User: The target is the bacterial protein septicolysin, with this sequence: MKLAEALIERKELQSRLSRLNQRLQANALVQEGDVPSEDPKVLIKDVETTIDELTTLVDRINKTNGVVIVDGKTLSEMITKRDFMVKRISIMREFLQKASNKIERYSRNEIMITATVDVKPYQKIVDKLSYEARMLDAKIQYTNWNTELI

The starting minibinder is: GVSKEEAKELLEIYEKAKAVQQDKEAPRPLKVEYKGKPAKVYVYDGYLVFVFPDGKQEEFKKEELLKIANQ

Computed backbone of the complex, before any changes:
Amino acid sequence: MKLAEALIERKELQSRLSRLNQRLQANALVQEGDVPSEDPKVLIKDVETTIDELTTLVDRINKTNGVVIVDGKTLSEMITKRDFMVKRISIMREFLQKASNKIERYSRNEIMITATVDVKPYQKIVDKLSYEARMLDAKIQYTNWNTELI
Amino acid sequence: GVSKEEAKELLEIYEKAKAVQQDKEAPRPLKVEYKGKPAKVYVYDGYLVFVFPDGKQEEFKKEELLKIANQ
């Protein structure tokens, strides 16, 4: 199976586990003389089985990410770089959006609101980082679809 | 330099690639042939990214393609 298919399966197992958890909690208590809609012992076993499957799959994904090399870096290193580039971009976009609001003037009190930085050079940097993040992500995705899960 | 006809082709590729993506965690690429070379295409909000087997990548912005196509 491809690494990308394993990532999809991990998401599906996580969703299954979430639904099993909800079903299990809904069957914790019943009125005296009634039976639960689903047998809690069966649901507990299904949770255990799903956890075991997820544990094995995540271990294989992590191992694969740690041994695949692209451009002198492990796939794990590329993923880490991408995730923190995205975080940096998000922080800067929020800041620059707020700083760009300098055109709001309070004519009533004549208090001037001004940006603390020159927004244009920082916006160019953020645009460049955003381009680089897309390039890195596309390389990660390409690798995920061309790599066999170990 | 993208021509008007090339921009229309790239916009069609954008919509097809968006349709096959399906999963955000592991987006499925659209497989195409572009200028005689095989490529895999990924879509981001407003962007189209080609990945070639030699590791080279090429990006197009949907907004710019729309302007060219409507010249």

The structures and outcomes discussed here are a model's predictions, plausible but not confirmed by measurement.

What does Glu59→Asn do to the binder?

Reply: The modelled interface deteriorates sharply. Glu59, on the binder's fourth strand, lies against the target's Tyr131 and Met135 and forms a salt bridge with its Arg134. Asparagine is shorter and neutral, so it cannot keep that charge pair, which may be why the design has no reliable pose. The starting design remains the current lead.

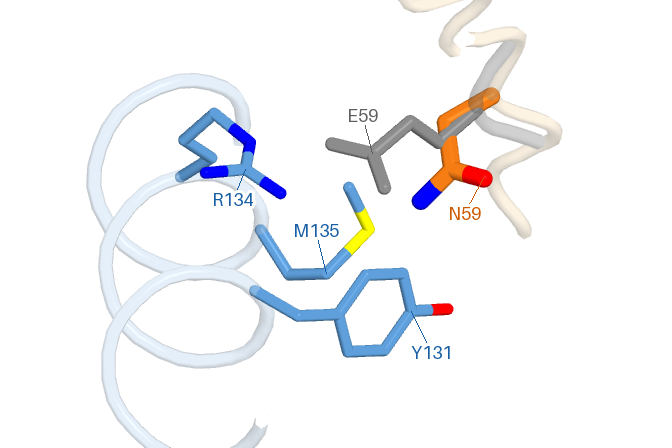
Glu59→Asn overlaid on the earlier pose, with the old side chain gray, the new one orange and target residues Tyr131, Arg134 and Met135 blue. In every panel, a dashed line is a polar contact in that particular model; the text counts only contacts that most of the models share.

User: What about Tyr42→Arg, on the second strand?

Reply: The predicted effect is strongly negative. Tyr42 rests against the target's Gln141 and Tyr142 and hydrogen bonds to the backbone of the latter. With arginine, the binder cannot be placed with confidence. A flexible, charged chain is probably a poor substitute for a flat ring against this helix.

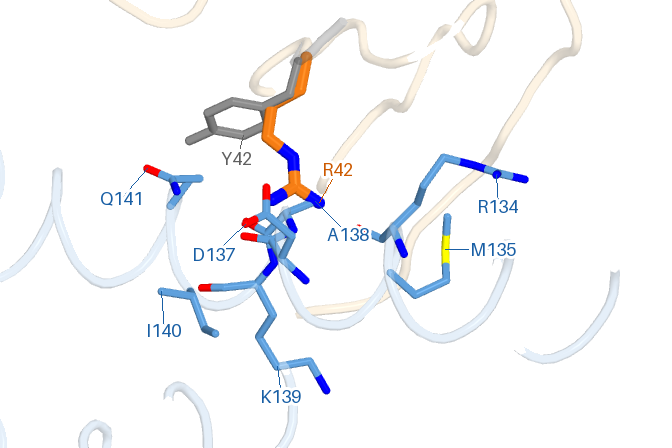
Tyr42→Arg overlaid on the earlier pose, near target residues including Ala138 and Gln141.

User: How does Glu59→Asp fare?

Reply: It underperforms the current lead in silico, though less severely than asparagine. Aspartate keeps the negative charge but is one carbon shorter. Its pose is uncertain, but the comparison suggests that both charge and reach matter beside the target's Arg134.

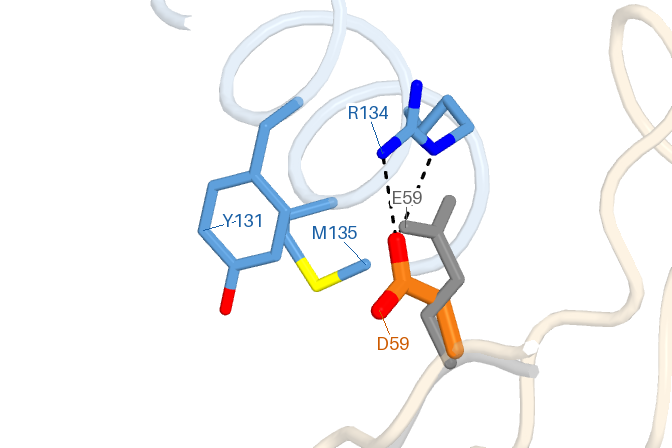
Glu59→Asp with the target's Tyr131, Arg134 and Met135.

User: And Pro29→Tyr?

Reply: The modelled interface deteriorates. Pro29 sits in a binder loop and leans on the target's Trp145, a common pairing of proline with an aromatic face. Tyrosine gives no dependable pose, perhaps because it adds bulk while freeing a backbone that proline restrains.

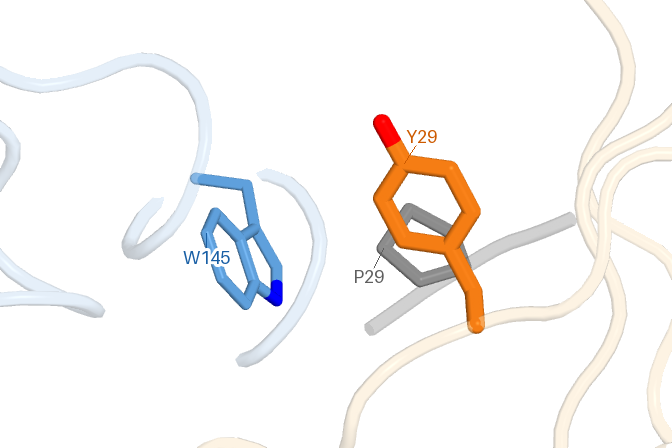
Pro29→Tyr beside the target's Trp145.

User: What happens with Tyr47→Leu, on the third strand?

Reply: This design underperforms by a wide margin in silico. Tyr47 lies against the target's Arg134, where an aromatic ring can offer a favorable surface to the positive charge. Leucine has no such ring, a possible reason why no convincing complex emerges.

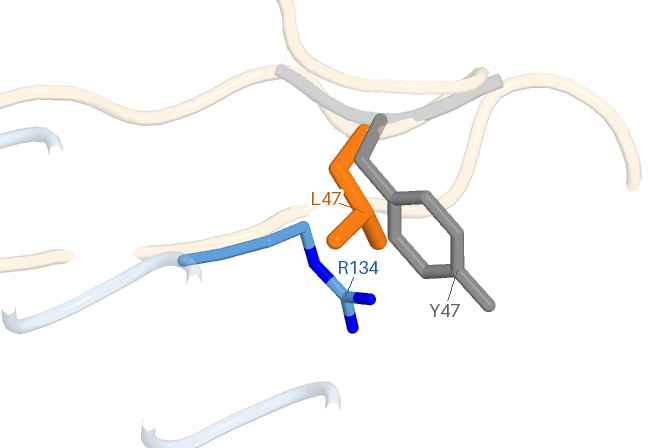
Tyr47→Leu superimposed on the earlier pose, with the target's Arg134.

User: What does Pro29→Leu give?

Reply: Its predicted effect is negative. The binder's placement becomes uncertain, so it is unclear whether leucine inherits proline's contact with the target's Trp145. Since aromatic and aliphatic replacements both lose ground, proline's compact, rigid shape seems to count for more than hydrophobicity alone.

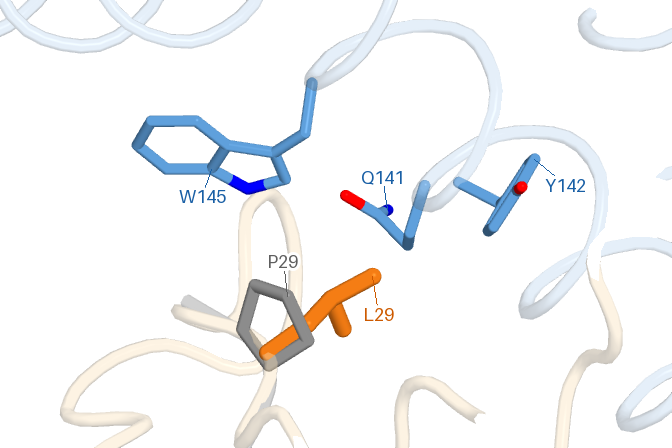
Pro29→Leu overlaid on the earlier pose, with the target's Gln141, Tyr142 and Trp145.

User: How about Glu59→Pro?

Reply: The modelled interface deteriorates greatly, leaving no trustworthy pose. Proline cannot replace the salt bridge to the target's Arg134. It also lacks the backbone amide hydrogen used in strand pairing, so it may disturb the binder's sheet.

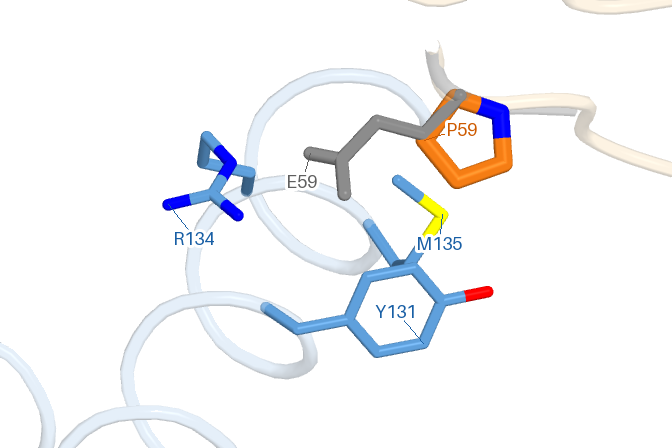
Glu59→Pro set on the earlier pose, beside the target's Tyr131, Arg134 and Met135.

User: And Glu59→Ser?

Reply: The predicted effect is heavily negative, and the binder has no well-defined position. Serine is polar but uncharged, and probably too short to cover the target's Tyr131 and Met135 as glutamate does.

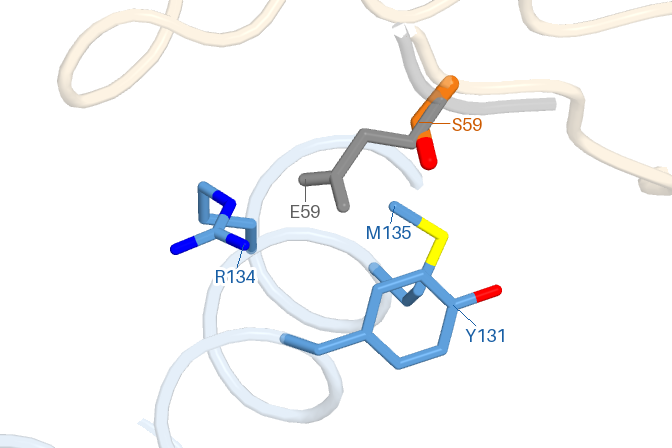
Glu59→Ser overlaid on the earlier pose, with the target's Tyr131, Arg134 and Met135.

User: How does Glu59→Val compare with the current lead?

Reply: It underperforms badly in silico, with no reliable pose. Valine suits strands and could in principle touch the target's Tyr131 and Met135, but those qualities apparently cannot make up for glutamate's length and its charge pair with Arg134.

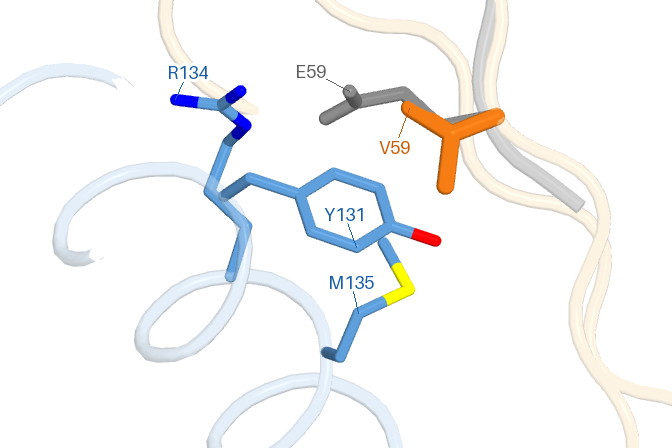
Glu59→Val superimposed on the earlier pose, near the target's Tyr131, Arg134 and Met135.

User: What does Arg28→Glu do in the binder's loop?

Reply: The modelled interface deteriorates markedly. Arg28 lies against the target's Trp145, and the glutamate design cannot be placed confidently. A tryptophan face tends to favor a long, positive side chain over a shorter, negative one, which could account for the loss.

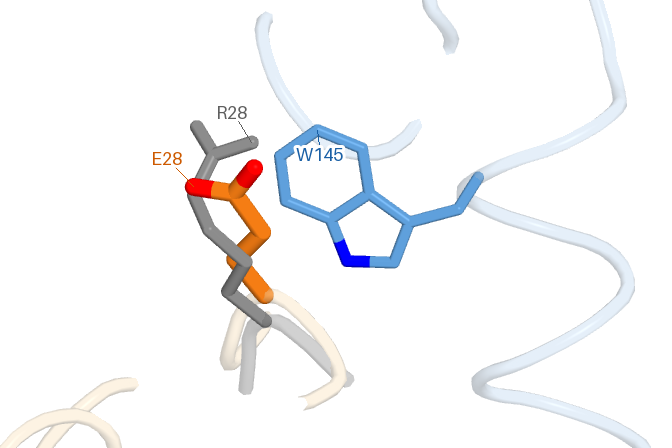
Arg28→Glu beside the target's Trp145.

User: And the neighboring edit, Pro27→Phe?

Reply: The predicted effect is about neutral. Pro27 touches the target's Gln141 and makes a backbone hydrogen bond to its Trp145. Phenylalanine keeps both and adds a backbone hydrogen bond to Gln141, while the binder's Tyr42 gains contact with the target's Ala138. The position may tolerate the swap because it works partly through its backbone. The added contacts bring no clear gain, and the edit is not carried forward.

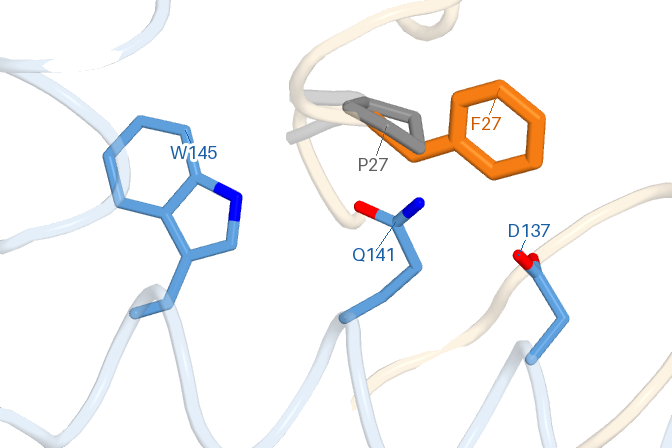
Pro27→Phe with the target's Asp137, Gln141 and Trp145.

User: What comes of Glu59→Ala?

Reply: In silico, the design underperforms severely and has no dependable pose. Trimming the side chain to a methyl group removes the charge that pairs with the target's Arg134, and presumably much of the contact with Tyr131 and Met135.

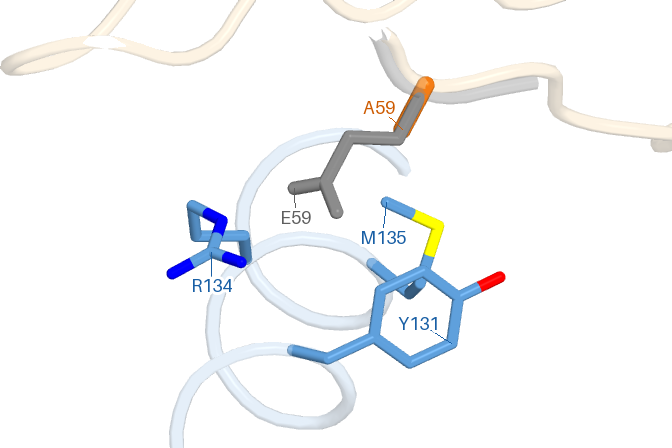
Glu59→Ala set on the earlier pose, with the target's Tyr131, Arg134 and Met135.

User: What about Tyr47→Trp?

Reply: The predicted effect is large and negative. Tryptophan is aromatic too, yet there is no credible pose to show it taking over the contact with the target's Arg134. Together with the leucine result, this suggests that tyrosine's particular size, shape or hydroxyl matters, though the contacts do not say which.

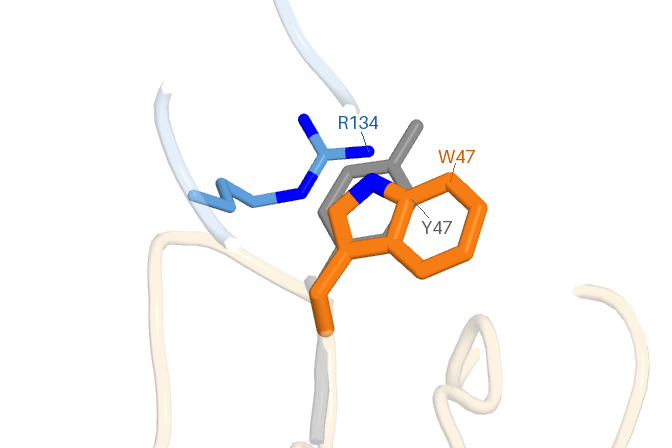
Tyr47→Trp overlaid on the earlier pose, beside the target's Arg134.

User: How does Gln57→Ile, on the fourth strand, turn out?

Reply: It performs about level with the current lead in silico. Gln57 touches the target's Met135 and hydrogen bonds to its backbone. Isoleucine gives up that bond but contacts both Met135 and Lys139. Elsewhere, the binder's Glu25, Tyr42 and Val49 lose their packing against the target's Leu7, Tyr142 and Ala138, respectively. The new nonpolar contact may offset these losses, but the current lead keeps Gln57.

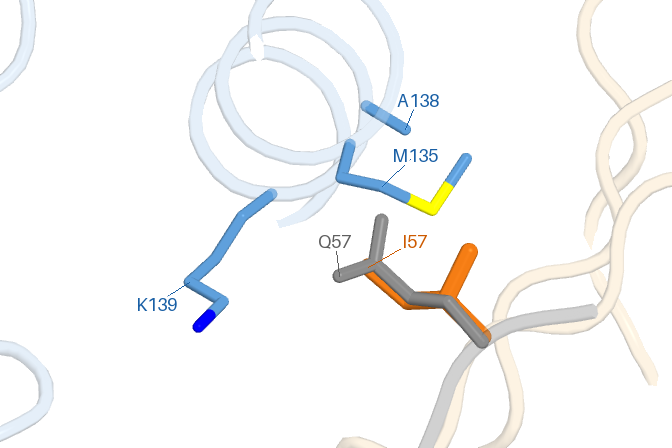
Gln57→Ile with the target's Met135, Ala138 and Lys139.

User: And Tyr44→Glu, on the second strand?

Reply: The modelled interface deteriorates steeply. Tyr44 lies against the target's Arg134 and Asp137, hydrogen bonding to Asp137 and to the backbone of Ala138. Glutamate leaves the pose unresolved. It removes the ring and would probably put a negative charge near Asp137, inviting repulsion.

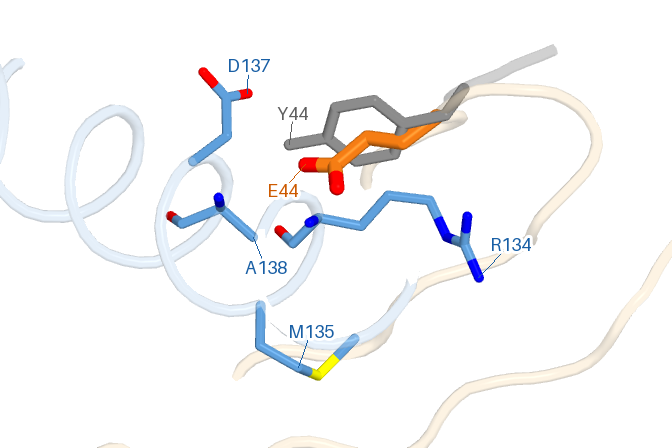
Tyr44→Glu superimposed on the earlier pose, with the target's Arg134, Met135, Asp137 and Ala138.

User: What does Lys40→His do on that same strand?

Reply: The modelled interface improves greatly, and this design becomes the current lead. Lys40 touches the target's Tyr142 and hydrogen bonds to its Asn146. Histidine keeps the Tyr142 contact without that bond. Meanwhile, the binder's Ala26 replaces Glu25 against the target's Leu7, and Tyr42 gains contact with the target's Ala138. A compact ring may sit better against Tyr142 than a flexible, charged lysine does, although these modest shifts do not fully explain so large a gain.

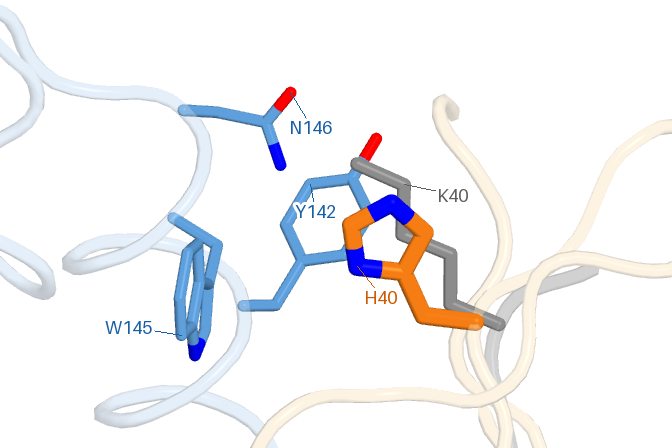
Lys40→His with the target's Tyr142, Trp145 and Asn146.

User: With His40 in place, what does Ala26→Pro do?

Reply: The predicted effect is positive, so this edit joins His40 in the current lead. Ala26, in the binder's loop, touches the target's Ala4, Leu7 and Ile8, and proline keeps Leu7 and Ile8. The binder's Tyr42 now reaches the target's Trp145, while Glu25 loses its salt bridge to the target's Arg10. Proline plausibly steadies the loop against this nonpolar patch enough to outweigh the lost contacts.

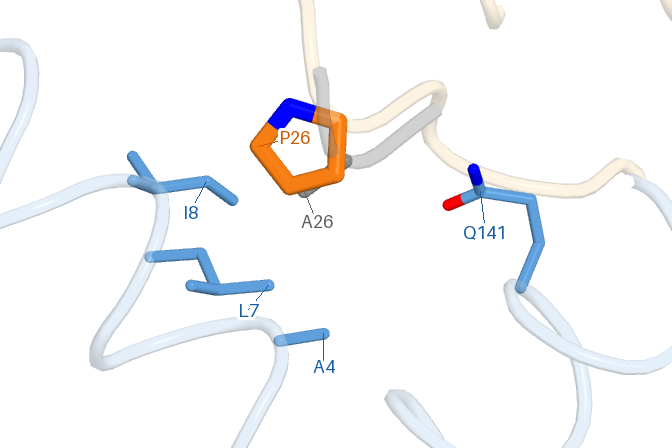
Ala26→Pro with the target's Ala4, Leu7, Ile8 and Gln141.

User: Which design is best overall, and what does this target want from a binder?

Reply: The best carries Lys40→His + Ala26→Pro. It far outperforms the starting design in silico, and its interface is predicted with confidence.

Its sequence is: GVSKEEAKELLEIYEKAKAVQQDKEPPRPLKVEYKGKPAHVYVYDGYLVFVFPDGKQEEFKKEELLKIANQ

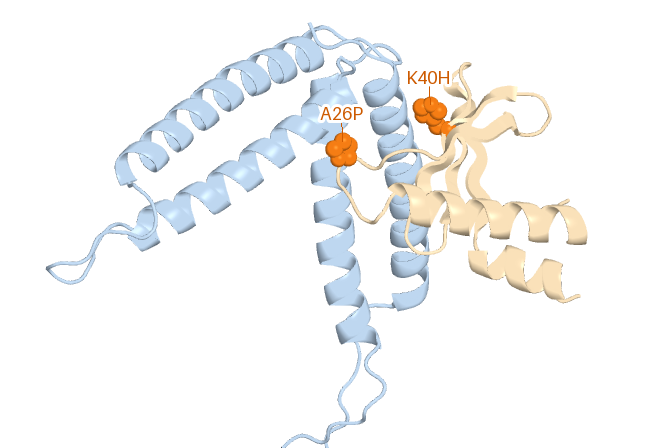
The whole final complex, with the target pale blue, the binder pale orange and the binder's Pro26 and His40 side chains as orange spheres.

The predictions favor a binder that lays a sheet rich in rings along the target's helix from Tyr131 to Trp145. His40 and Tyr42 meet the target's Tyr142 and Trp145, while the small, nonpolar Val49 and Val51, neither of them varied, cover the area around its Ala138. The target's Arg134 is best served by tyrosines at binder positions 44 and 47 and the long, negative Glu59, with Tyr44 also hydrogen bonding to the target's Asp137.

In the binder's loop, the predictions favor proline at 26 against the target's Leu7 and Ile8, and Arg28 and Pro29 against its Trp145. Position 27 accepts phenylalanine and position 57 accepts isoleucine, each without clear benefit. The edits to avoid, by these predictions, are shortening or neutralizing Glu59, putting glutamate at 28 or 44, putting arginine at 42, exchanging Tyr47 for leucine or tryptophan, and replacing Pro29 with a bulkier residue.